# Reshaping a minibinder against UDP-glucose 4-epimerase

The surface covered by this minibinder was a largely nonpolar stretch of bacterial UDP-glucose 4-epimerase, made of helices, loops and an exposed strand edge. All structures and binding effects described here came from computation, and none was measured at the bench.

The target sequence: MRVLVTGGSGYIGSHTCVQLLQNGHDVIILDNLCNSKRSVLPVIERLGGKHPTFVEGDIRNEALMTEILHDHAIDTVIHFAGLKAVGESVQKPLEYYDNNVNGTLRLISAMRAANVKKLYF

The 91-residue starting binder: SNLVEFELDGSEKSVILAVVYNFLRALLDDNDDDLSDDEKDEIVDKFLKIMKKNGKTASDDTVEALREMAKNIGEIDPKKYAEKIIKLLKQ

Folding the sequences together gives this model.
Amino acid sequence: MRVLVTGGSGYIGSHTCVQLLQNGHDVIILDNLCNSKRSVLPVIERLGGKHPTFVEGDIRNEALMTEILHDHAIDTVIHFAGLKAVGESVQKPLEYYDNNVNGTLRLISAMRAANVKKLYF
Amino acid sequence: SNLVEFELDGSEKSVILAVVYNFLRALLDDNDDDLSDDEKDEIVDKFLKIMKKNGKTASDDTVEALREMAKNIGEIDPKKYAEKIIKLLKQ
């Protein structure tokens, strides 16, 4: 399968990417590197035994998301981007999370445009 | 289990479920075990209010589904979570 993993260089996403690669899947990693380091990418490749494609970017960029989904013929999206950034406190104002909500809405819009229907969280 | 598969069928329901559950999982996954079911329902209602501001209004059935999903959110073990994804992709 051809799998887009948003936040794929982060704490949770990196484990998923390694196992996807170990099982022979093609992995495209999208990460803005706000909560992760580029140095994780060689580790993912070494442990996965296969090269992942990396795209530095943000899910709020709908044009970029549409391009990735089309050009890599993505079958499935696994969405981890934003998970750690919003999990710090339930008491934070919901306006704090508004950008992440809009980011996910743009990801879904790009998926609809590319006819990609499978989404995992 | 925190792993949820969504099929985006073009309906407003599928969009609301995907967006709200994403943030519920991220918010509730930080070991905030003190939340009652009523407090979790309040958080769901807050996210649905944001979705409404974005033009997405949840049906009663969608609200009920999200409240049930929120009660099943727990800690994520990244290795076990990846194993579950691999099993689902083999089906």

The binder's first strand paired with the target's L119 and F121. Its first two helices lay against the target helix bearing Y97 and V101, and its fourth reached the target's Q19 and Y120. Each candidate carried several binder substitutions at once and was compared with the reference, the best design up to that point.

## L to I at position 3, K to E at 46, P to V at 78, K to E at 79

Predicted binding was improved, and this candidate became the reference. Yet all four positions loosened their hold: I3 only grazed the target's Y120 and F121, E46 grazed its L94, and V78 and E79 made no lasting contact. The binder's L8 gained packing and a backbone hydrogen bond with the target's R112, but the contacts did not clearly explain the improvement.

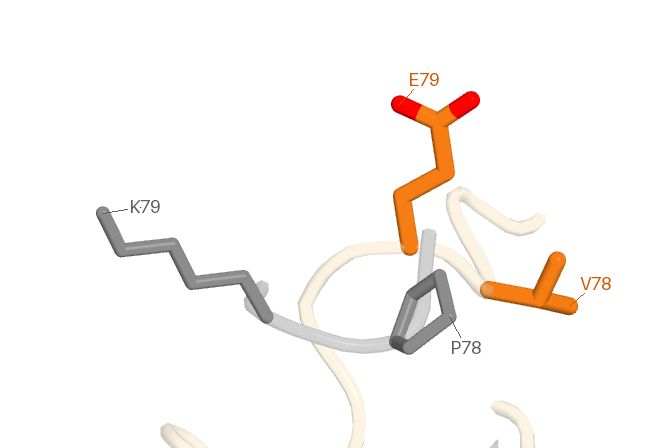
P to V at position 78 and K to E at 79, old binder overlaid on the new pose, with old side chains gray, new ones orange and no target residue (otherwise blue) near enough to draw. Each close-up shows one of several predicted models, with close polar atoms joined by dashes; only those that persist from model to model count as bonds in the text.

## L to Q at position 8, L to I at 27, M to E at 51, Y to F at 81

This set was expected to hurt badly, and no reliable pose emerged. The binder's L8 had rested on the target's M111, and M51 on its L105, so polar replacements probably suited those greasy spots poorly.

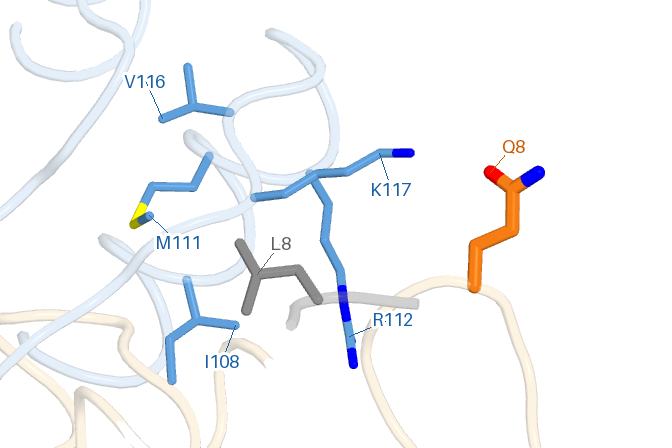
L to Q at position 8, overlaid on the earlier pose, near the target's M111 and R112.

## F to V at position 6, L to I at 8, F to L at 47, A to R at 82

These substitutions were computed to be strongly unfavorable. The binder's V6 kept the strand pairing and I8 still packed well. However, L47 lost phenylalanine's contact with the target's Y97 and V101, perhaps for lack of reach, and R82 left the target's Q19.

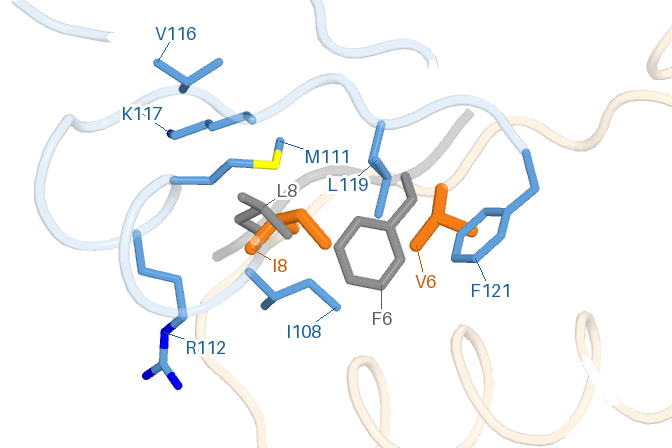
L to I at position 8 and F to V at 6, near the target's I108 and L119.

## E to D at position 5, E to A at 7, V to D at 15, L to Q at 88

Predicted binding was sharply reduced. The binder's D5 and Q88 still touched the target's Y120, and D15 gained a salt bridge to its R112. That charge replaced a valine near the target's L105 and I108, where shedding water may have cost more than the bridge repaid.

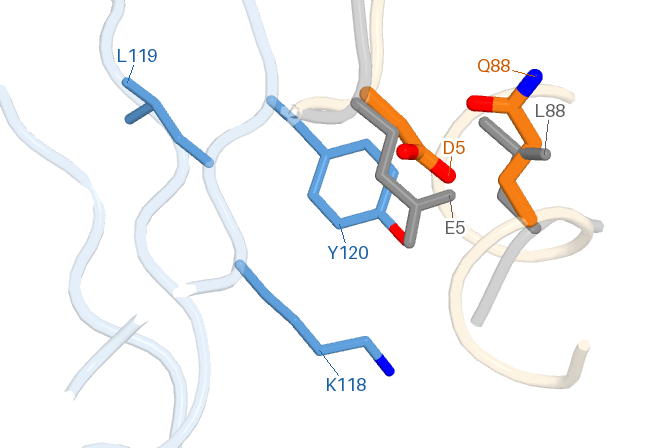
E to D at position 5 and L to Q at 88, near the target's Y120.

## F to H at position 23, N to H at 54, A to L at 82, L to T at 89

The combination was predicted to be very harmful, although H23, H54 and T89 all formed new hydrogen bonds. The binder's H23 lost phenylalanine's packing on the target's L83 and Y97, and T89 left its Y120. Polar bonds seemingly made a poor trade for nonpolar coverage.

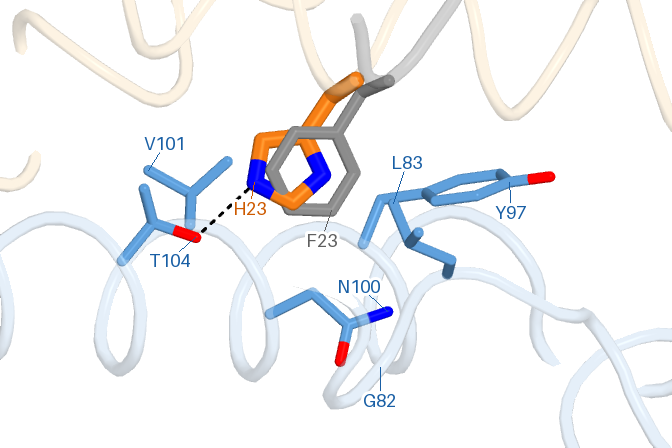
F to H at position 23, near the target's Y97, V101 and T104.

## I to M at position 50, K to Y at 53, N to Q at 54, L to I at 88

Here the changes were computed to be highly unfavorable. The binder lost K53's salt bridge to the target's D98 and N54's hydrogen bond to its N102. M50 kept the target's Y97 but lost D98 and V101, suggesting a looser second helix.

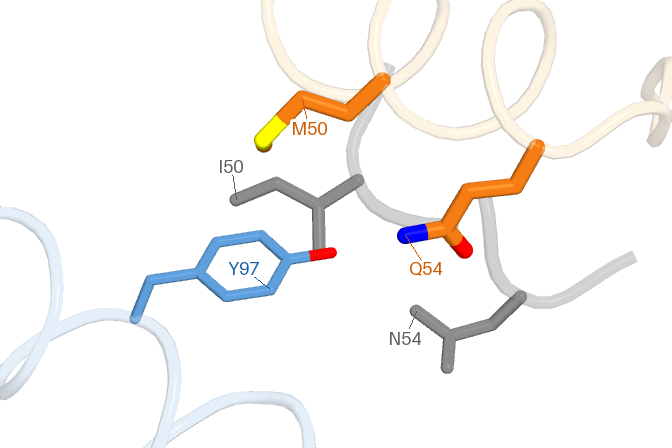
I to M at position 50 and N to Q at 54, old binder overlaid on the new pose, near the target's Y97.

## N to G at position 22, F to K at 47, A to L at 82, I to Y at 85

Predicted binding fell steeply, with no dependable pose. Glycine removed a side chain that had leaned on the target's F121, while lysine put a charge where the binder's F47 had covered the target's Y97 and V101. Either might have undermined the fit.

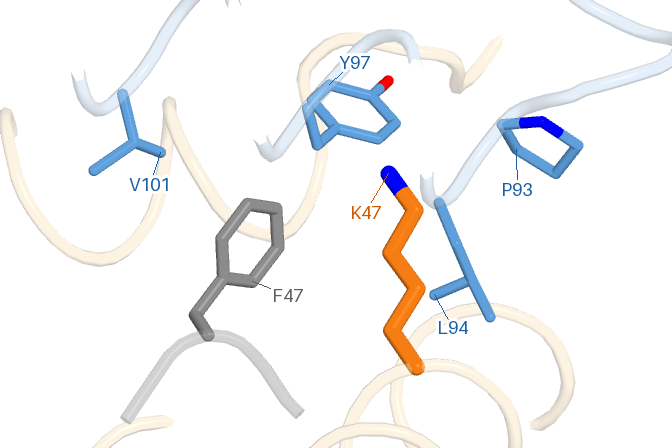
F to K at position 47, overlaid on the earlier pose, near the target's Y97 and V101.

## F to Y at position 6, E to K at 46, N to P at 54, Y to E at 81

This candidate's substitutions were expected to hurt severely, and its placement was uncertain. Tyrosine added a hydroxyl to a ring that had packed on the target's I108 and L119. Glutamate removed the binder ring lying against the target's I12, F80 and F121, and proline may have distorted the second helix.

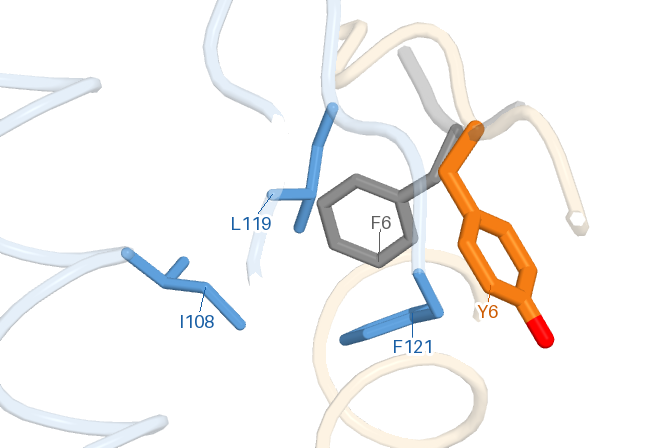
F to Y at position 6, near the target's I108, L119 and F121.

## E to Y at position 7, L to Q at 8, I to H at 50, Y to L at 81

The group was predicted to be very harmful and yielded no trustworthy pose. Polar residues replaced the binder's L8 and I50, which had covered the target's M111 and V101. Like phenylalanine and glutamate before it, leucine dropped the tyrosine hydroxyl at position 81, the likely donor to the target's F121 backbone.

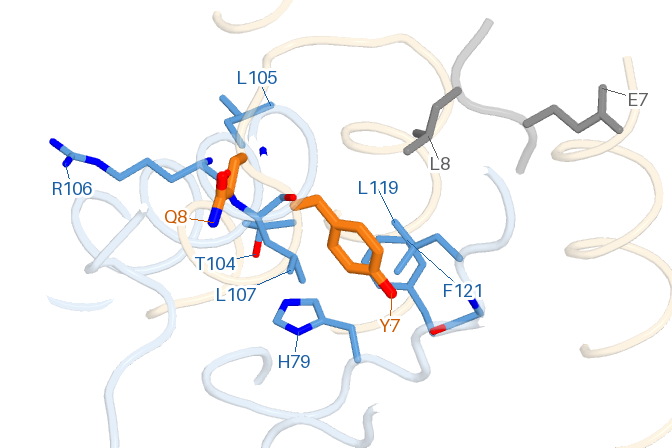
L to Q at position 8 and E to Y at 7, overlaid on the earlier pose, with the target's L119, Y120 and F121.

## I to L at position 3, E to M at 5, D to E at 77, A to V at 82

Predicted binding was greatly improved, making this the new reference. The pose shifted, and the binder's L3 nestled among the target's I78, F80, Y120 and F121, where isoleucine had made only glancing contact. M5 offered the target's Y120 an uncharged partner, while E77 and V82 made no steady contact.

Better nonpolar packing was a plausible cause, but leucine alone could not take the credit: in the starting design it had packed only on the target's Y120.

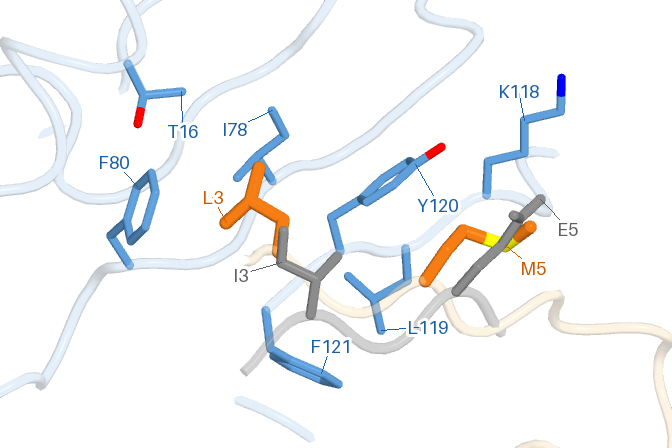
I to L at position 3 and E to M at 5, near the target's I78, F80, Y120 and F121.

## V to N at position 4, M to F at 5, N to Q at 22, L to Q at 27

These changes were computed to be deeply unfavorable, leaving the pose unresolved. Asparagine favors strands less than valine and may have weakened pairing with the target's F121. The binder's N22 had hydrogen-bonded to the target's T104 and L27 had packed on its Y97, roles glutamine might fill poorly.

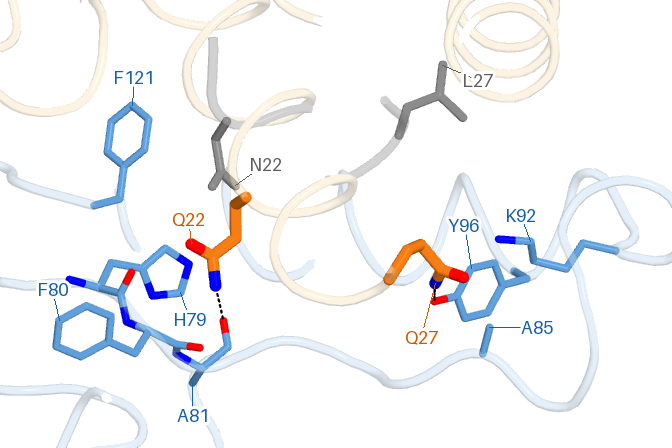
N to Q at position 22 and L to Q at 27, near the target's H79, Y96 and F121.

## L to Q at position 3, F to N at 6, D to E at 34, E to A at 42

Predicted binding was much reduced. The binder's Q3 kept only the target's F121 from leucine's cluster, and A42 barely reached its L94. N6 preserved the backbone bond to the target's L119 but lost packing on F121, suggesting that strand pairing needed side-chain support.

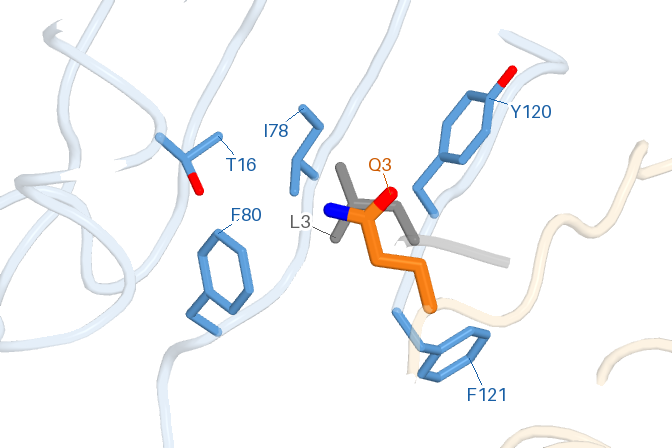
L to Q at position 3, near the target's I78, F80 and F121.

## A to M at position 18, L to Y at 27, E to L at 42, I to G at 50

The set was expected to hurt considerably, and no convincing pose was found. Methionine may have crowded the spot where the binder's small A18 met the target's F121. Glycine removed I50's packing on the target's D98 and V101.

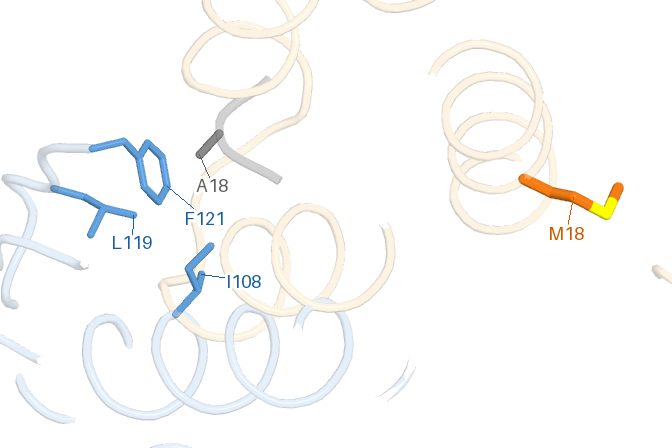
A to M at position 18, overlaid on the earlier pose, near the target's I108, L119 and F121.

## L to V at position 3, V to E at 4, A to G at 26, L to K at 27

Together these were predicted to be highly harmful. The pose moved, and although E4 kept the strand pairing, V3 only brushed the target's Y120 and F121. As with isoleucine, branching near the backbone seemed a poor fit. The binder's G26 and K27 both lost the target's Y97, with K27 turning to its Y96.

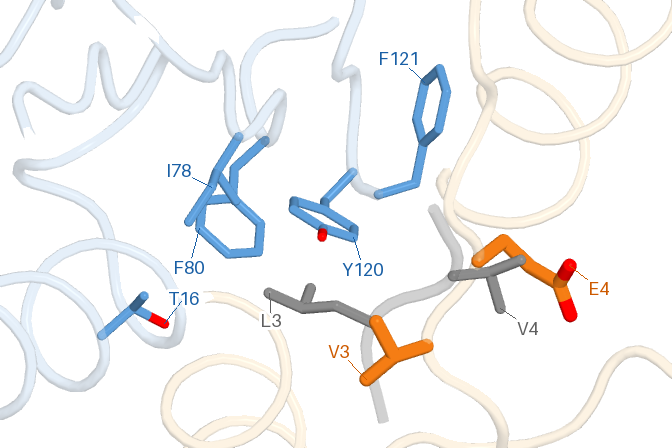
L to V at position 3 and V to E at 4, near the target's F80, Y120 and F121.

## M to W at position 5, E to M at 42, I to F at 43, F to W at 47

Predicted binding was heavily reduced, without a credible pose. The binder's M5 had already met the target's Y120, I43 its L94 and Y97, and F47 its V101. Bulkier rings may have overfilled these sites.

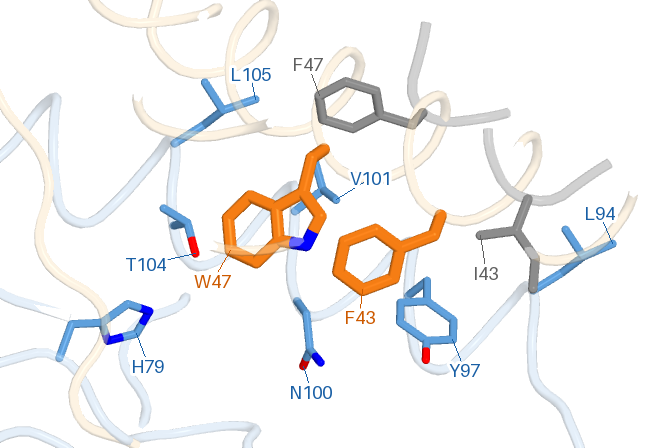
I to F at position 43 and F to W at 47, overlaid on the earlier pose, near the target's L94, Y97 and V101.

## L to F at position 3, F to V at 6, I to Q at 43, I to E at 50

This combination was computed to be strongly unfavorable. The pose shifted, though F3 and V6 kept their predecessors' partners. The likelier trouble lay in the binder's second helix: Q43 hydrogen-bonded to the target's Y97 but lost L94, and E50 brought a negative charge beside the target's D98.

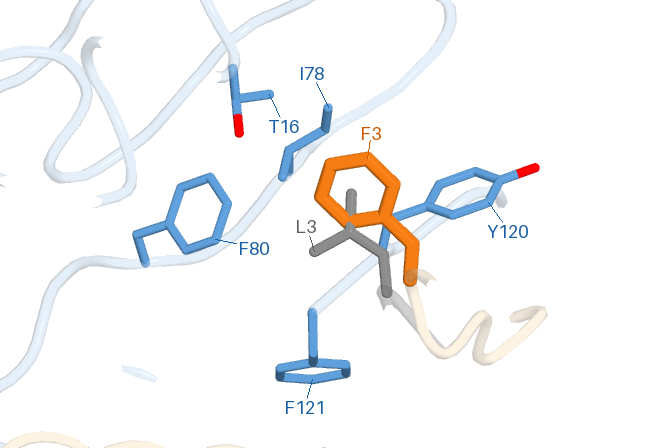
L to F at position 3, near the target's I78, F80, Y120 and F121.

## The resulting design

The best design came from the tenth candidate, with a confidently modelled interface and predicted binding far better than at the start. It carried E to M at position 5, K to E at 46, D to E at 77, P to V at 78, K to E at 79 and A to V at 82. Position 3 had returned to leucine.

Its sequence: SNLVMFELDGSEKSVILAVVYNFLRALLDDNDDDLSDDEKDEIVDEFLKIMKKNGKTASDDTVEALREMAKNIGEIEVEKYVEKIIKLLKQ

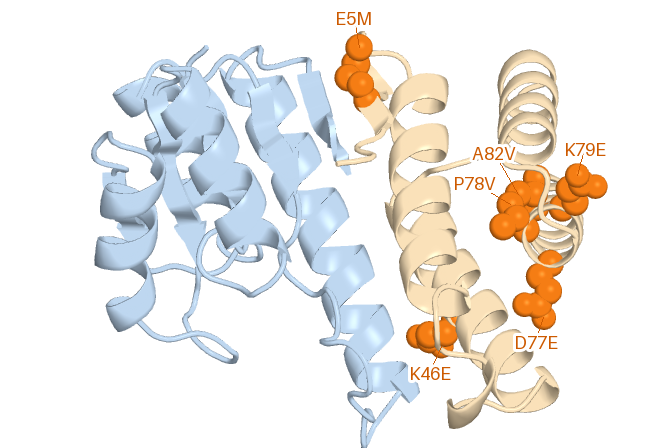
The final complex, target pale blue and binder pale orange, with side chains that differ from the start as orange spheres.

## What the target wanted

Since no substitution was tested alone, these preferences remained inferences. The predictions favored a binder strand paired through positions 4, 6 and 8 with the target's F121, L119 and K117. Nonpolar side chains supported it: leucine at 3 in the target's aromatic cluster, methionine at 5 on its Y120, phenylalanine at 6, and leucine at 8 on its I108 and M111.

In the binder's helices, they favored a small residue at 18 and asparagine at 22, bonded to the target's T104. Hydrophobic F23, L27, I43, F47, I50 and M51 covered the target helix from L94 to L105.

The predictions disfavored polar or charged replacements at these nonpolar positions, glycine or proline in the helices, and extra bulk at sites already filled. Acid at position 50 looked risky beside the target's D98, although the binder's E46 was tolerated nearby. New hydrogen bonds and salt bridges did not rescue candidates that gave up nonpolar packing.